User: The target is a bacterial acyl carrier protein: MTTKEEIFDLIKNKIVEVLPFLNSTLISPESSLRDFGANSIDRMEILLETMEALNAKVPMTEFGKITNIQGIVDLLYQKLHAG

My starting antibody Fv is: VH: EVQLQQSGAELVKPGASVKLSCTASGFNILIFAIHWVKQRPEQGLEWIGRINAVPGETKYDPKFQGKATITADTSSNTAYLQLSSLTSEDTAVYYCARGELFDYWGQGTTLTVSS VL: DIVLTQSQKFMSTSVGDRVSVTCKASQNIGFILAWYQQKPGQSPKALIYSADERHSGVPDRFTGSGSGTDFTLTISNVQSEDLAEYFCQQNDDDGSTFGGGTKLEIK

Structure prediction before any mutation:
Amino acid sequence: MTTKEEIFDLIKNKIVEVLPFLNSTLISPESSLRDFGANSIDRMEILLETMEALNAKVPMTEFGKITNIQGIVDLLYQKLHAG
Amino acid sequence: EVQLQQSGAELVKPGASVKLSCTASGFNILIFAIHWVKQRPEQGLEWIGRINAVPGETKYDPKFQGKATITADTSSNTAYLQLSSLTSEDTAVYYCARGELFDYWGQGTTLTVSS
Amino acid sequence: DIVLTQSQKFMSTSVGDRVSVTCKASQNIGFILAWYQQKPGQSPKALIYSADERHSGVPDRFTGSGSGTDFTLTISNVQSEDLAEYFCQQNDDDGSTFGGGTKLEIK
């Protein structure tokens, strides 16, 4: 699971697990978790579960200025392909 | 291109209600929160509240609880701000804005409440 | 409630100058601070998010800085089209507040 598309699909699945009324087809990389009503606990849960599924270990502080889902995808992709 | 088009100016009497609209083009309104902001001359910008992307939960500044109601209609790609029990203090320009970053704003709707 | 204070309501400058607009938060808000420009007769336009990140299309002469309670918008090489009112904003899960605004006049 190493492509940006695969990471995005995983994040969509985790979003719907935490916010079960969302339709995953409406989740767009240009919008934010907060736009869908994810509170700080929801956002942390989504990120931790996504990282667990990817076997990625990224400090939560590195997500602090990321403002949309594309930014999350890009950071995780970068970390997974870093040497 | 992304655009938020707001309804035209309103002249209403005290005690009435009004419903202002904000129609999105270039994106689906369901994927972003939509915020409403009040601006009066000399008083700056005041956040009224927001409606989140589907399922459409709302949040209001305490000053606007009971005054404002925010809704959205997905079939018309439009968000609404309803203001009730209008007084002269409600005379203002009202803006809608998109998303956590307020990256796009509507052109504003002037509401005048006059007896 | 978080209060944002822009202590200078009016500022005057000249084309080519460097000017700084300040914003002070009533409590620590980390870096969750944005800046907006509103030209006469127009709606606000987003400039800066997360204290120092420029929105797409914003000229690099606009620079945000600060964290915690003290924030600054710096405009270098001021241009005549920078005549506007500038607002800071805090926006979190509980709501949003704006600063009172700073009107920048260009001589």

Where is the site?

Advisor: The starting heavy chain meets target Leu26 and the stretch from Glu30 to Gly37. The light chain covers target Gly64, Lys65 and Thr67 and reaches Arg34 and Arg43. Numbering is sequential along each chain, rather than by an antibody scheme. All structures and binding effects here are computed and have not been tested experimentally.

User: What do heavy-chain p.Phe32Tyr in CDR-H1 and p.Glu100Ser in CDR-H3 do?

Advisor: The modelled interface deteriorates sharply against the baseline, our best design so far. Phe32 packs against target Glu30 and Ser31, which tyrosine only grazes. Ser100 keeps the hydrogen bond to target Ser32 but, being uncharged, loses the salt bridge to Arg34.

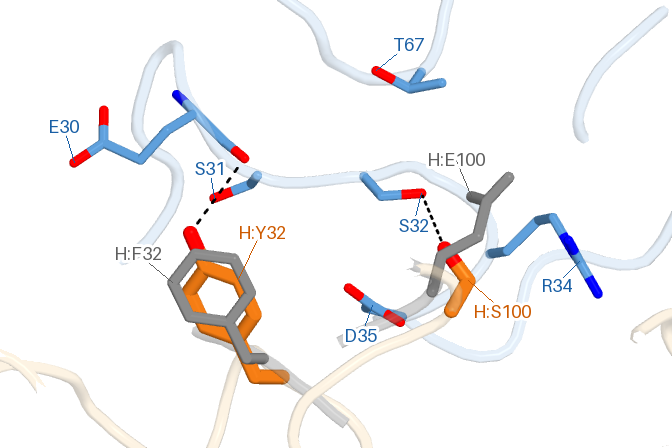
Heavy-chain p.Phe32Tyr and p.Glu100Ser near target Glu30, Ser31 and Arg34, with old side chains gray, new ones orange and the target blue. Only one of the repeated predictions is pictured each time, with dashes for its possible hydrogen bonds; the text follows the consensus of the predictions, so the two can differ.

User: And heavy-chain p.Phe32Asp with p.Asn52Tyr in CDR-H2?

Advisor: They are predicted to weaken binding greatly. The mutant cannot be placed reliably, so its contacts are unknown. Aspartate might repel target Glu30 and Asp35, and tyrosine might crowd Gly37, where Asn52 rests.

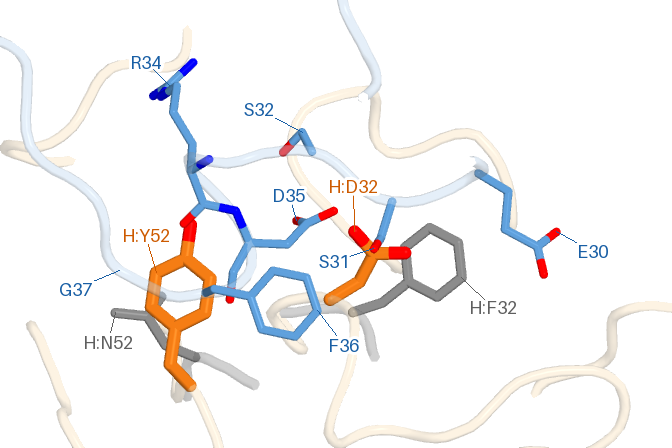
Heavy-chain p.Phe32Asp and p.Asn52Tyr, overlaid on the baseline pose near target Glu30, Asp35 and Gly37.

User: What about heavy-chain p.Phe32Tyr with p.Asn52Asp?

Advisor: Again the modelled interface deteriorates severely, and no dependable pose emerges. Asp52 would put negative charge near target Asp35, but its effect cannot be separated from the tyrosine's.

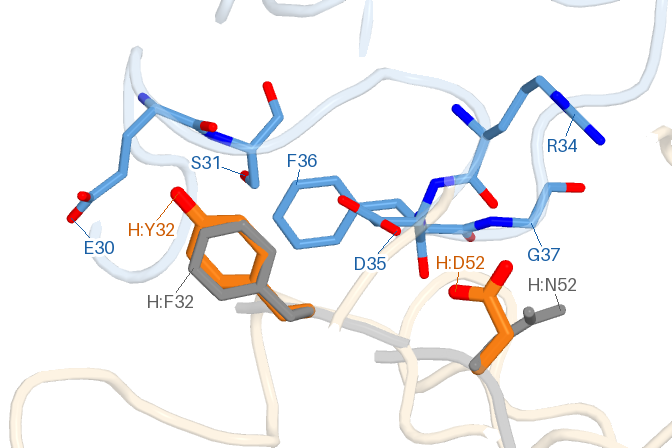
Heavy-chain p.Phe32Tyr and p.Asn52Asp, overlaid on the baseline pose near target Ser31, Asp35 and Gly37.

User: Heavy-chain p.Phe32Ile with light-chain p.Ser50Gly in CDR-L2?

Advisor: Much weaker binding is predicted. Ile32 holds target Glu30 but releases Ser31. Gly50 swaps packing on target Lys65 for a backbone hydrogen bond, while heavy-chain Glu100 loses its backbone bond to target Asp35. Smaller side chains may leave both patches underfilled.

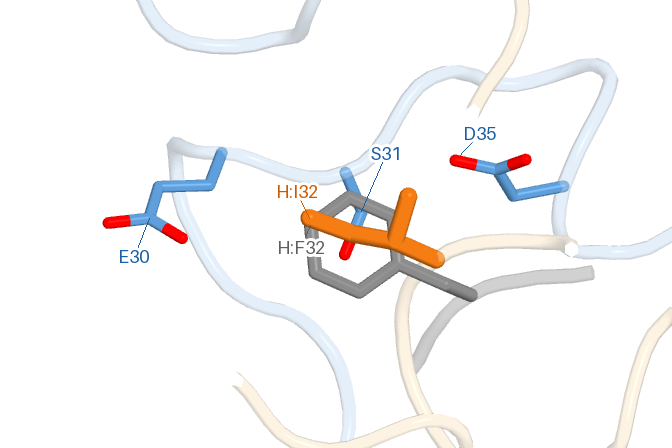
Heavy-chain p.Phe32Ile beside target Glu30, Ser31 and Asp35.

User: How do heavy-chain p.Phe32Ser and p.Ala53His fare?

Advisor: The modelled interface deteriorates greatly. Ser32 gives up the ring's packing and merely brushes target Asp35. In CDR-H2, Ala53 bonds backbone to backbone with target Asp35 and touches Phe36; histidine keeps neither contact, perhaps because of its bulk.

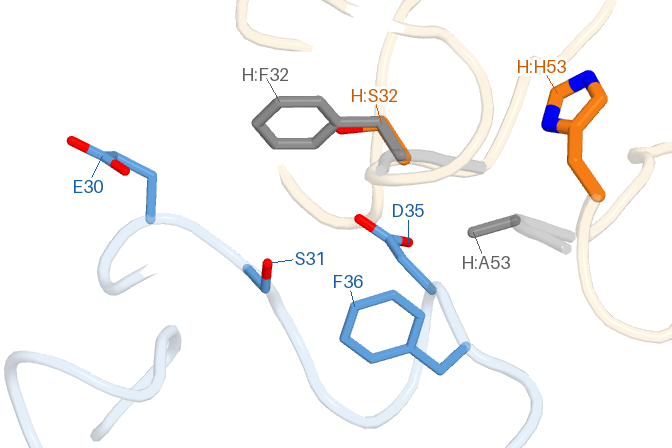
Heavy-chain p.Phe32Ser and p.Ala53His near target Ser31, Asp35 and Phe36.

User: Heavy-chain p.Ala33Asn with p.Asn52Gln?

Advisor: These are predicted to weaken binding substantially. Asn33 adds a hydrogen bond to target Arg34's backbone, and Gln52 one to Gly37's. However, heavy-chain Ala53 loses its contacts, and heavy-chain Glu100 leaves its bond with target Ser32 and sits near the like-charged Asp35. The larger amides may displace their neighbours.

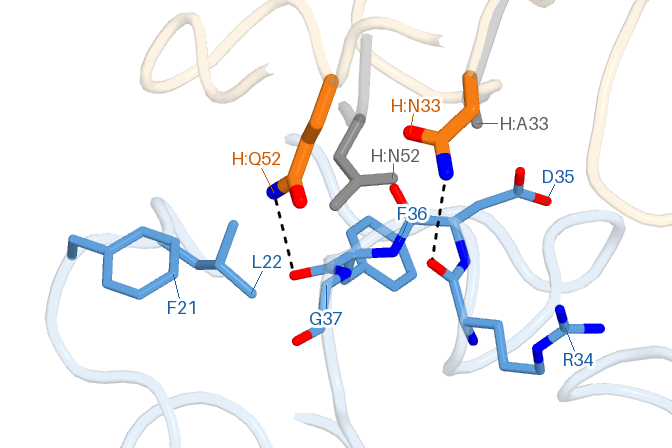
Heavy-chain p.Ala33Asn and p.Asn52Gln beside target Arg34, Asp35 and Gly37.

User: Suppose the heavy chain takes p.Ala53Phe and p.Leu101Phe.

Advisor: The modelled interface deteriorates. Phe101 in CDR-H3 packs on target Thr67 as leucine does, while Phe53 loses alanine's hold on target Asp35 and Phe36. As with histidine, a ring at 53 finds no lasting partner.

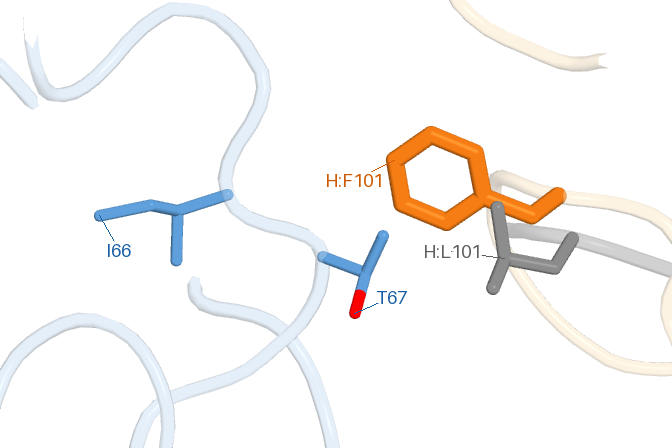
Heavy-chain p.Leu101Phe beside target Ile66 and Thr67.

User: What about heavy-chain p.Pro55Ala and p.Glu57Gln, both in CDR-H2?

Advisor: The modelled interface improves, and this mutant becomes the baseline. Pro55 only grazes target Leu22, whereas alanine packs on Phe21. Gln57 brushes target Gly37, where glutamate has no stable contact. Heavy-chain Ala53 lets go, but its neighbour Val54 meets target Phe36, and heavy-chain Asn52 bonds to the backbone of target Arg34 and Asp35. Removing proline's constraint or glutamate's charge may let the loop resettle.

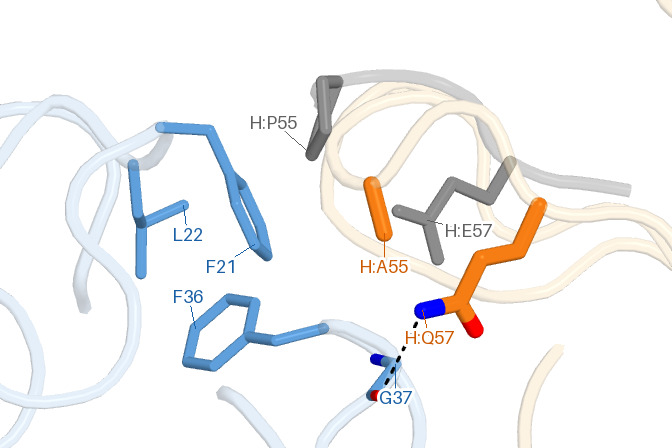
Heavy-chain p.Pro55Ala and p.Glu57Gln near target Phe21, Leu22 and Gly37.

User: Heavy-chain p.Ala55Leu with light-chain p.Phe31Gly in CDR-L1?

Advisor: Predicted binding weakens sharply. Leu55 keeps target Phe21 and adds Gly37, but glycine forfeits the ring's packing on target Gly64 and Lys65. Light-chain Glu53 also leaves that lysine. Uncovering this patch plausibly outweighs leucine's extra reach.

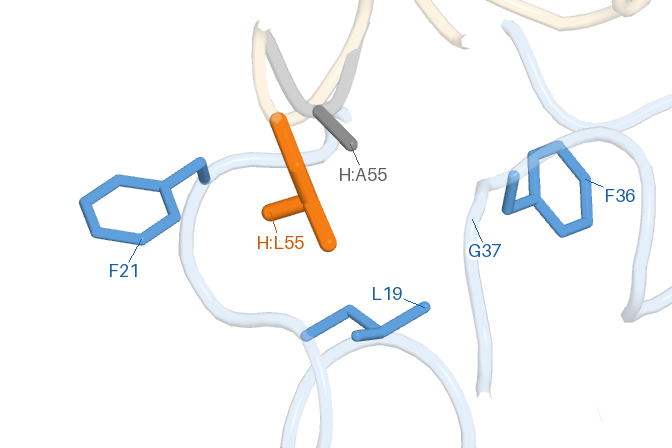
Heavy-chain p.Ala55Leu beside target Phe21 and Gly37.

User: And heavy-chain p.Phe32Lys with light-chain p.Phe31Tyr?

Advisor: The pair is predicted to strengthen binding and joins the baseline. Heavy-chain Phe32 by now only skims target Glu30 and Asp35, whereas positively charged lysine forms a salt bridge with Asp35. Tyr31 preserves the ring's packing and adds a hydrogen bond to target Gly64's backbone. Either could supply the gain.

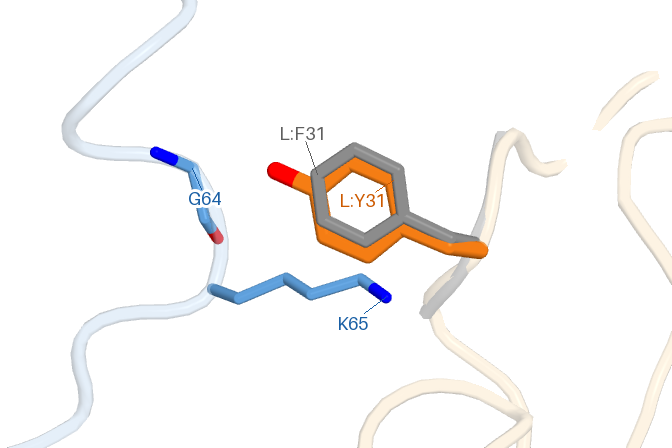
Light-chain p.Phe31Tyr beside target Gly64 and Lys65.

User: Heavy-chain p.Ile31Thr in CDR-H1 with light-chain p.Ser50Thr?

Advisor: The modelled interface improves, so both are carried forward. Heavy-chain Thr31 keeps target Leu26 but drops Phe36, and light-chain Thr50 packs on target Lys65 as serine does. These contacts do not explain the gain.

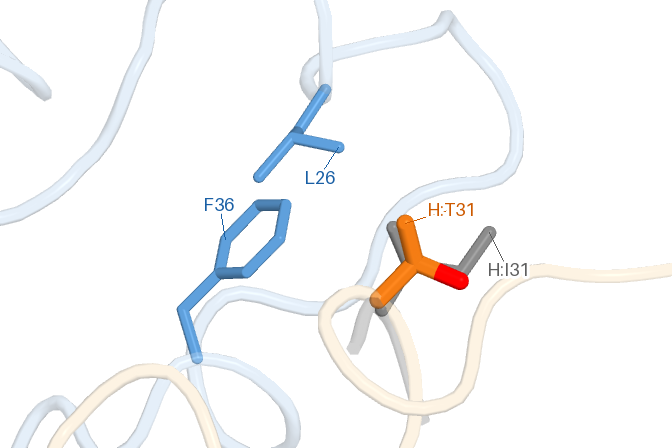
Heavy-chain p.Ile31Thr near target Leu26 and Phe36.

User: What follows from heavy-chain p.Leu101Gly with light-chain p.Asp93Thr in CDR-L3?

Advisor: Weaker binding is predicted. Glycine abandons leucine's packing on target Thr67. Neutral threonine cannot replace aspartate's salt bridges to target Arg34 and Arg43, and only grazes them. Both losses probably matter.

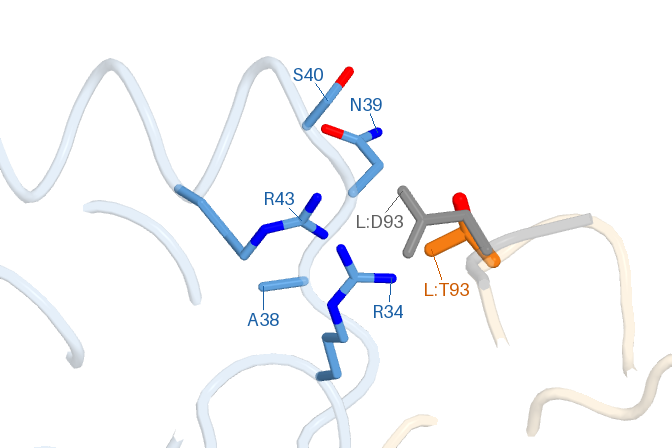
Light-chain p.Asp93Thr near target Arg34 and Arg43.

User: What if heavy-chain p.Lys32Phe and light-chain p.Thr50Ser restore the original residues?

Advisor: The modelled interface deteriorates. Phe32 packs on target Glu30, Ser31 and Asp35, but lacks lysine's salt bridge to Asp35 and hydrogen bond to Glu30's backbone. Ser50 still touches target Lys65. This suggests charge pairing beats packing at 32, though CDR-H2 also loses contacts with target Phe21 and Gly37.

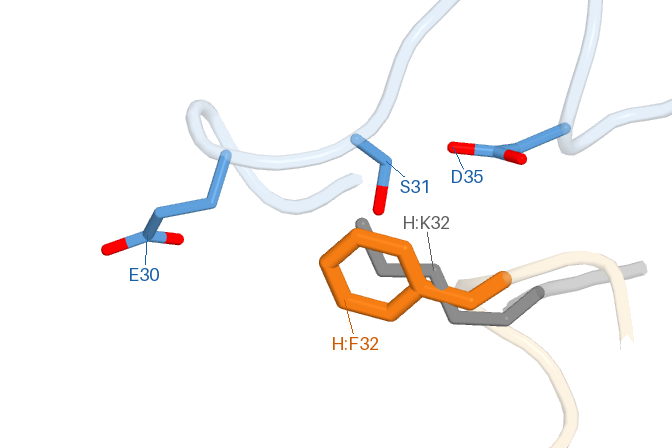
Heavy-chain p.Lys32Phe beside target Glu30, Ser31 and Asp35.

User: Heavy-chain p.Asn28Pro in CDR-H1 with light-chain p.Ile32Glu in CDR-L1?

Advisor: Predicted binding is essentially unchanged, and the baseline stays. Pro28 loses a faint touch on target Leu26. Glu32 trades a glancing contact with target Gly64 for a salt bridge to Arg34. That arginine already pairs with light-chain Asp93, so another acid may add little.

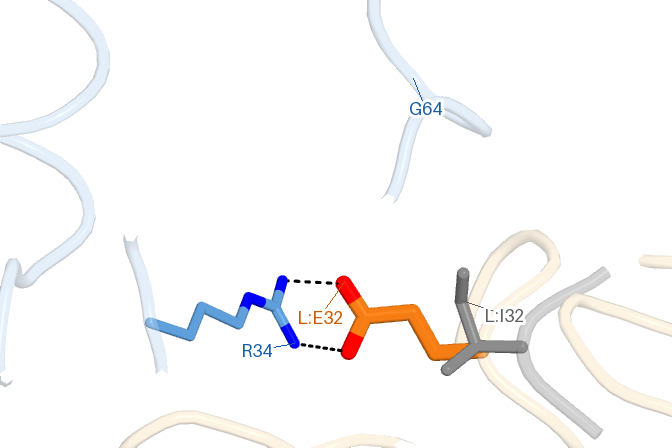
Light-chain p.Ile32Glu near target Arg34 and Gly64.

User: Heavy-chain p.Glu100Ser with light-chain p.Tyr49His, in the framework?

Advisor: This mutant is predicted to weaken binding. Ser100 retains contact with target Arg34 and Asp35, but here loses the hydrogen bond to Ser32. Histidine scarcely reaches target Thr67, which tyrosine packs against. Both replacements may be too short.

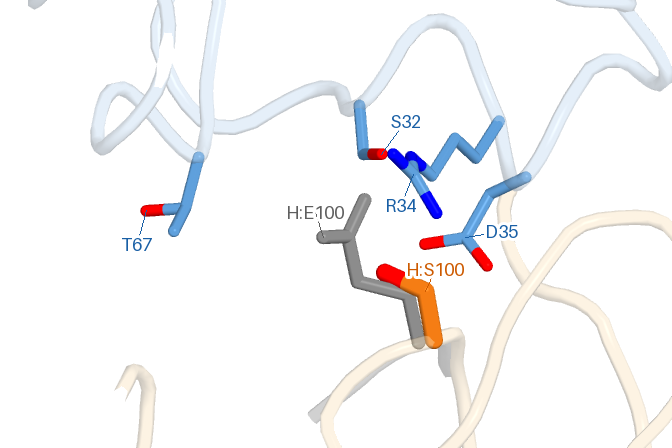
Heavy-chain p.Glu100Ser near target Ser32, Arg34 and Asp35.

User: And heavy-chain p.Glu100Arg with light-chain p.Asp93Thr?

Advisor: The modelled interface deteriorates drastically, with no trustworthy pose. The edits remove two acids near target Arg34 and introduce a positive charge, so repulsion is a plausible cause.

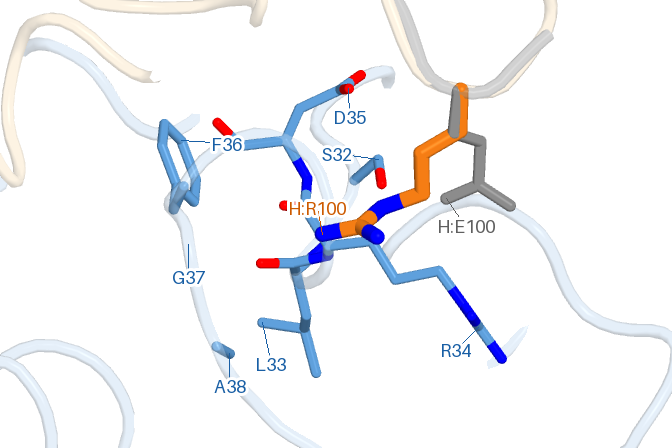
Heavy-chain p.Glu100Arg, overlaid on the baseline pose near target Ser32, Arg34 and Asp35.

User: Which design is best overall?

Advisor: The current baseline, with heavy-chain p.Ile31Thr, p.Phe32Lys, p.Pro55Ala and p.Glu57Gln, plus light-chain p.Phe31Tyr and p.Ser50Thr. Its interface is confidently modelled, and it is predicted to bind far better than the start.

Its sequence is: VH: EVQLQQSGAELVKPGASVKLSCTASGFNILTKAIHWVKQRPEQGLEWIGRINAVAGQTKYDPKFQGKATITADTSSNTAYLQLSSLTSEDTAVYYCARGELFDYWGQGTTLTVSS VL: DIVLTQSQKFMSTSVGDRVSVTCKASQNIGYILAWYQQKPGQSPKALIYTADERHSGVPDRFTGSGSGTDFTLTISNVQSEDLAEYFCQQNDDDGSTFGGGTKLEIK

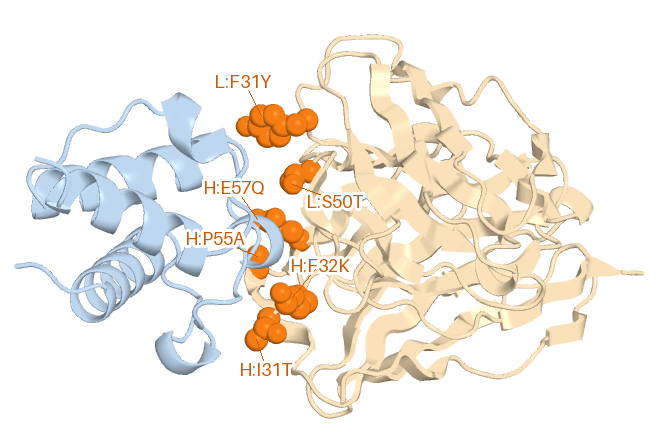
The final complex, with the target pale blue, the binder pale orange and changed side chains as orange spheres.

User: What does this target want from a binder?

Advisor: Edits come in pairs, so individual roles are inferred. The predictions favor complementary charges: heavy-chain Lys32 against target Asp35, light-chain Asp93 against target Arg34 and Arg43, and light-chain Asp52 against target Lys65. Heavy-chain Glu100 and Asn52 supply hydrogen bonds along target Ser32 to Asp35.

Around these, they favor compact nonpolar heavy-chain Val54 and Ala55 on target Phe21, neutral heavy-chain Gln57 at target Gly37, and light-chain Tyr31, a hydrogen-bonding ring, over target Gly64 and Lys65. Heavy-chain Leu101 and light-chain Tyr49 cover target Thr67.

They disfavor rings at heavy-chain 53, acids at heavy-chain 32 or 52, positive charge facing target Arg34, and glycine where a side chain packs. Extra hydrogen bonds bring no predicted benefit when they cost established ones.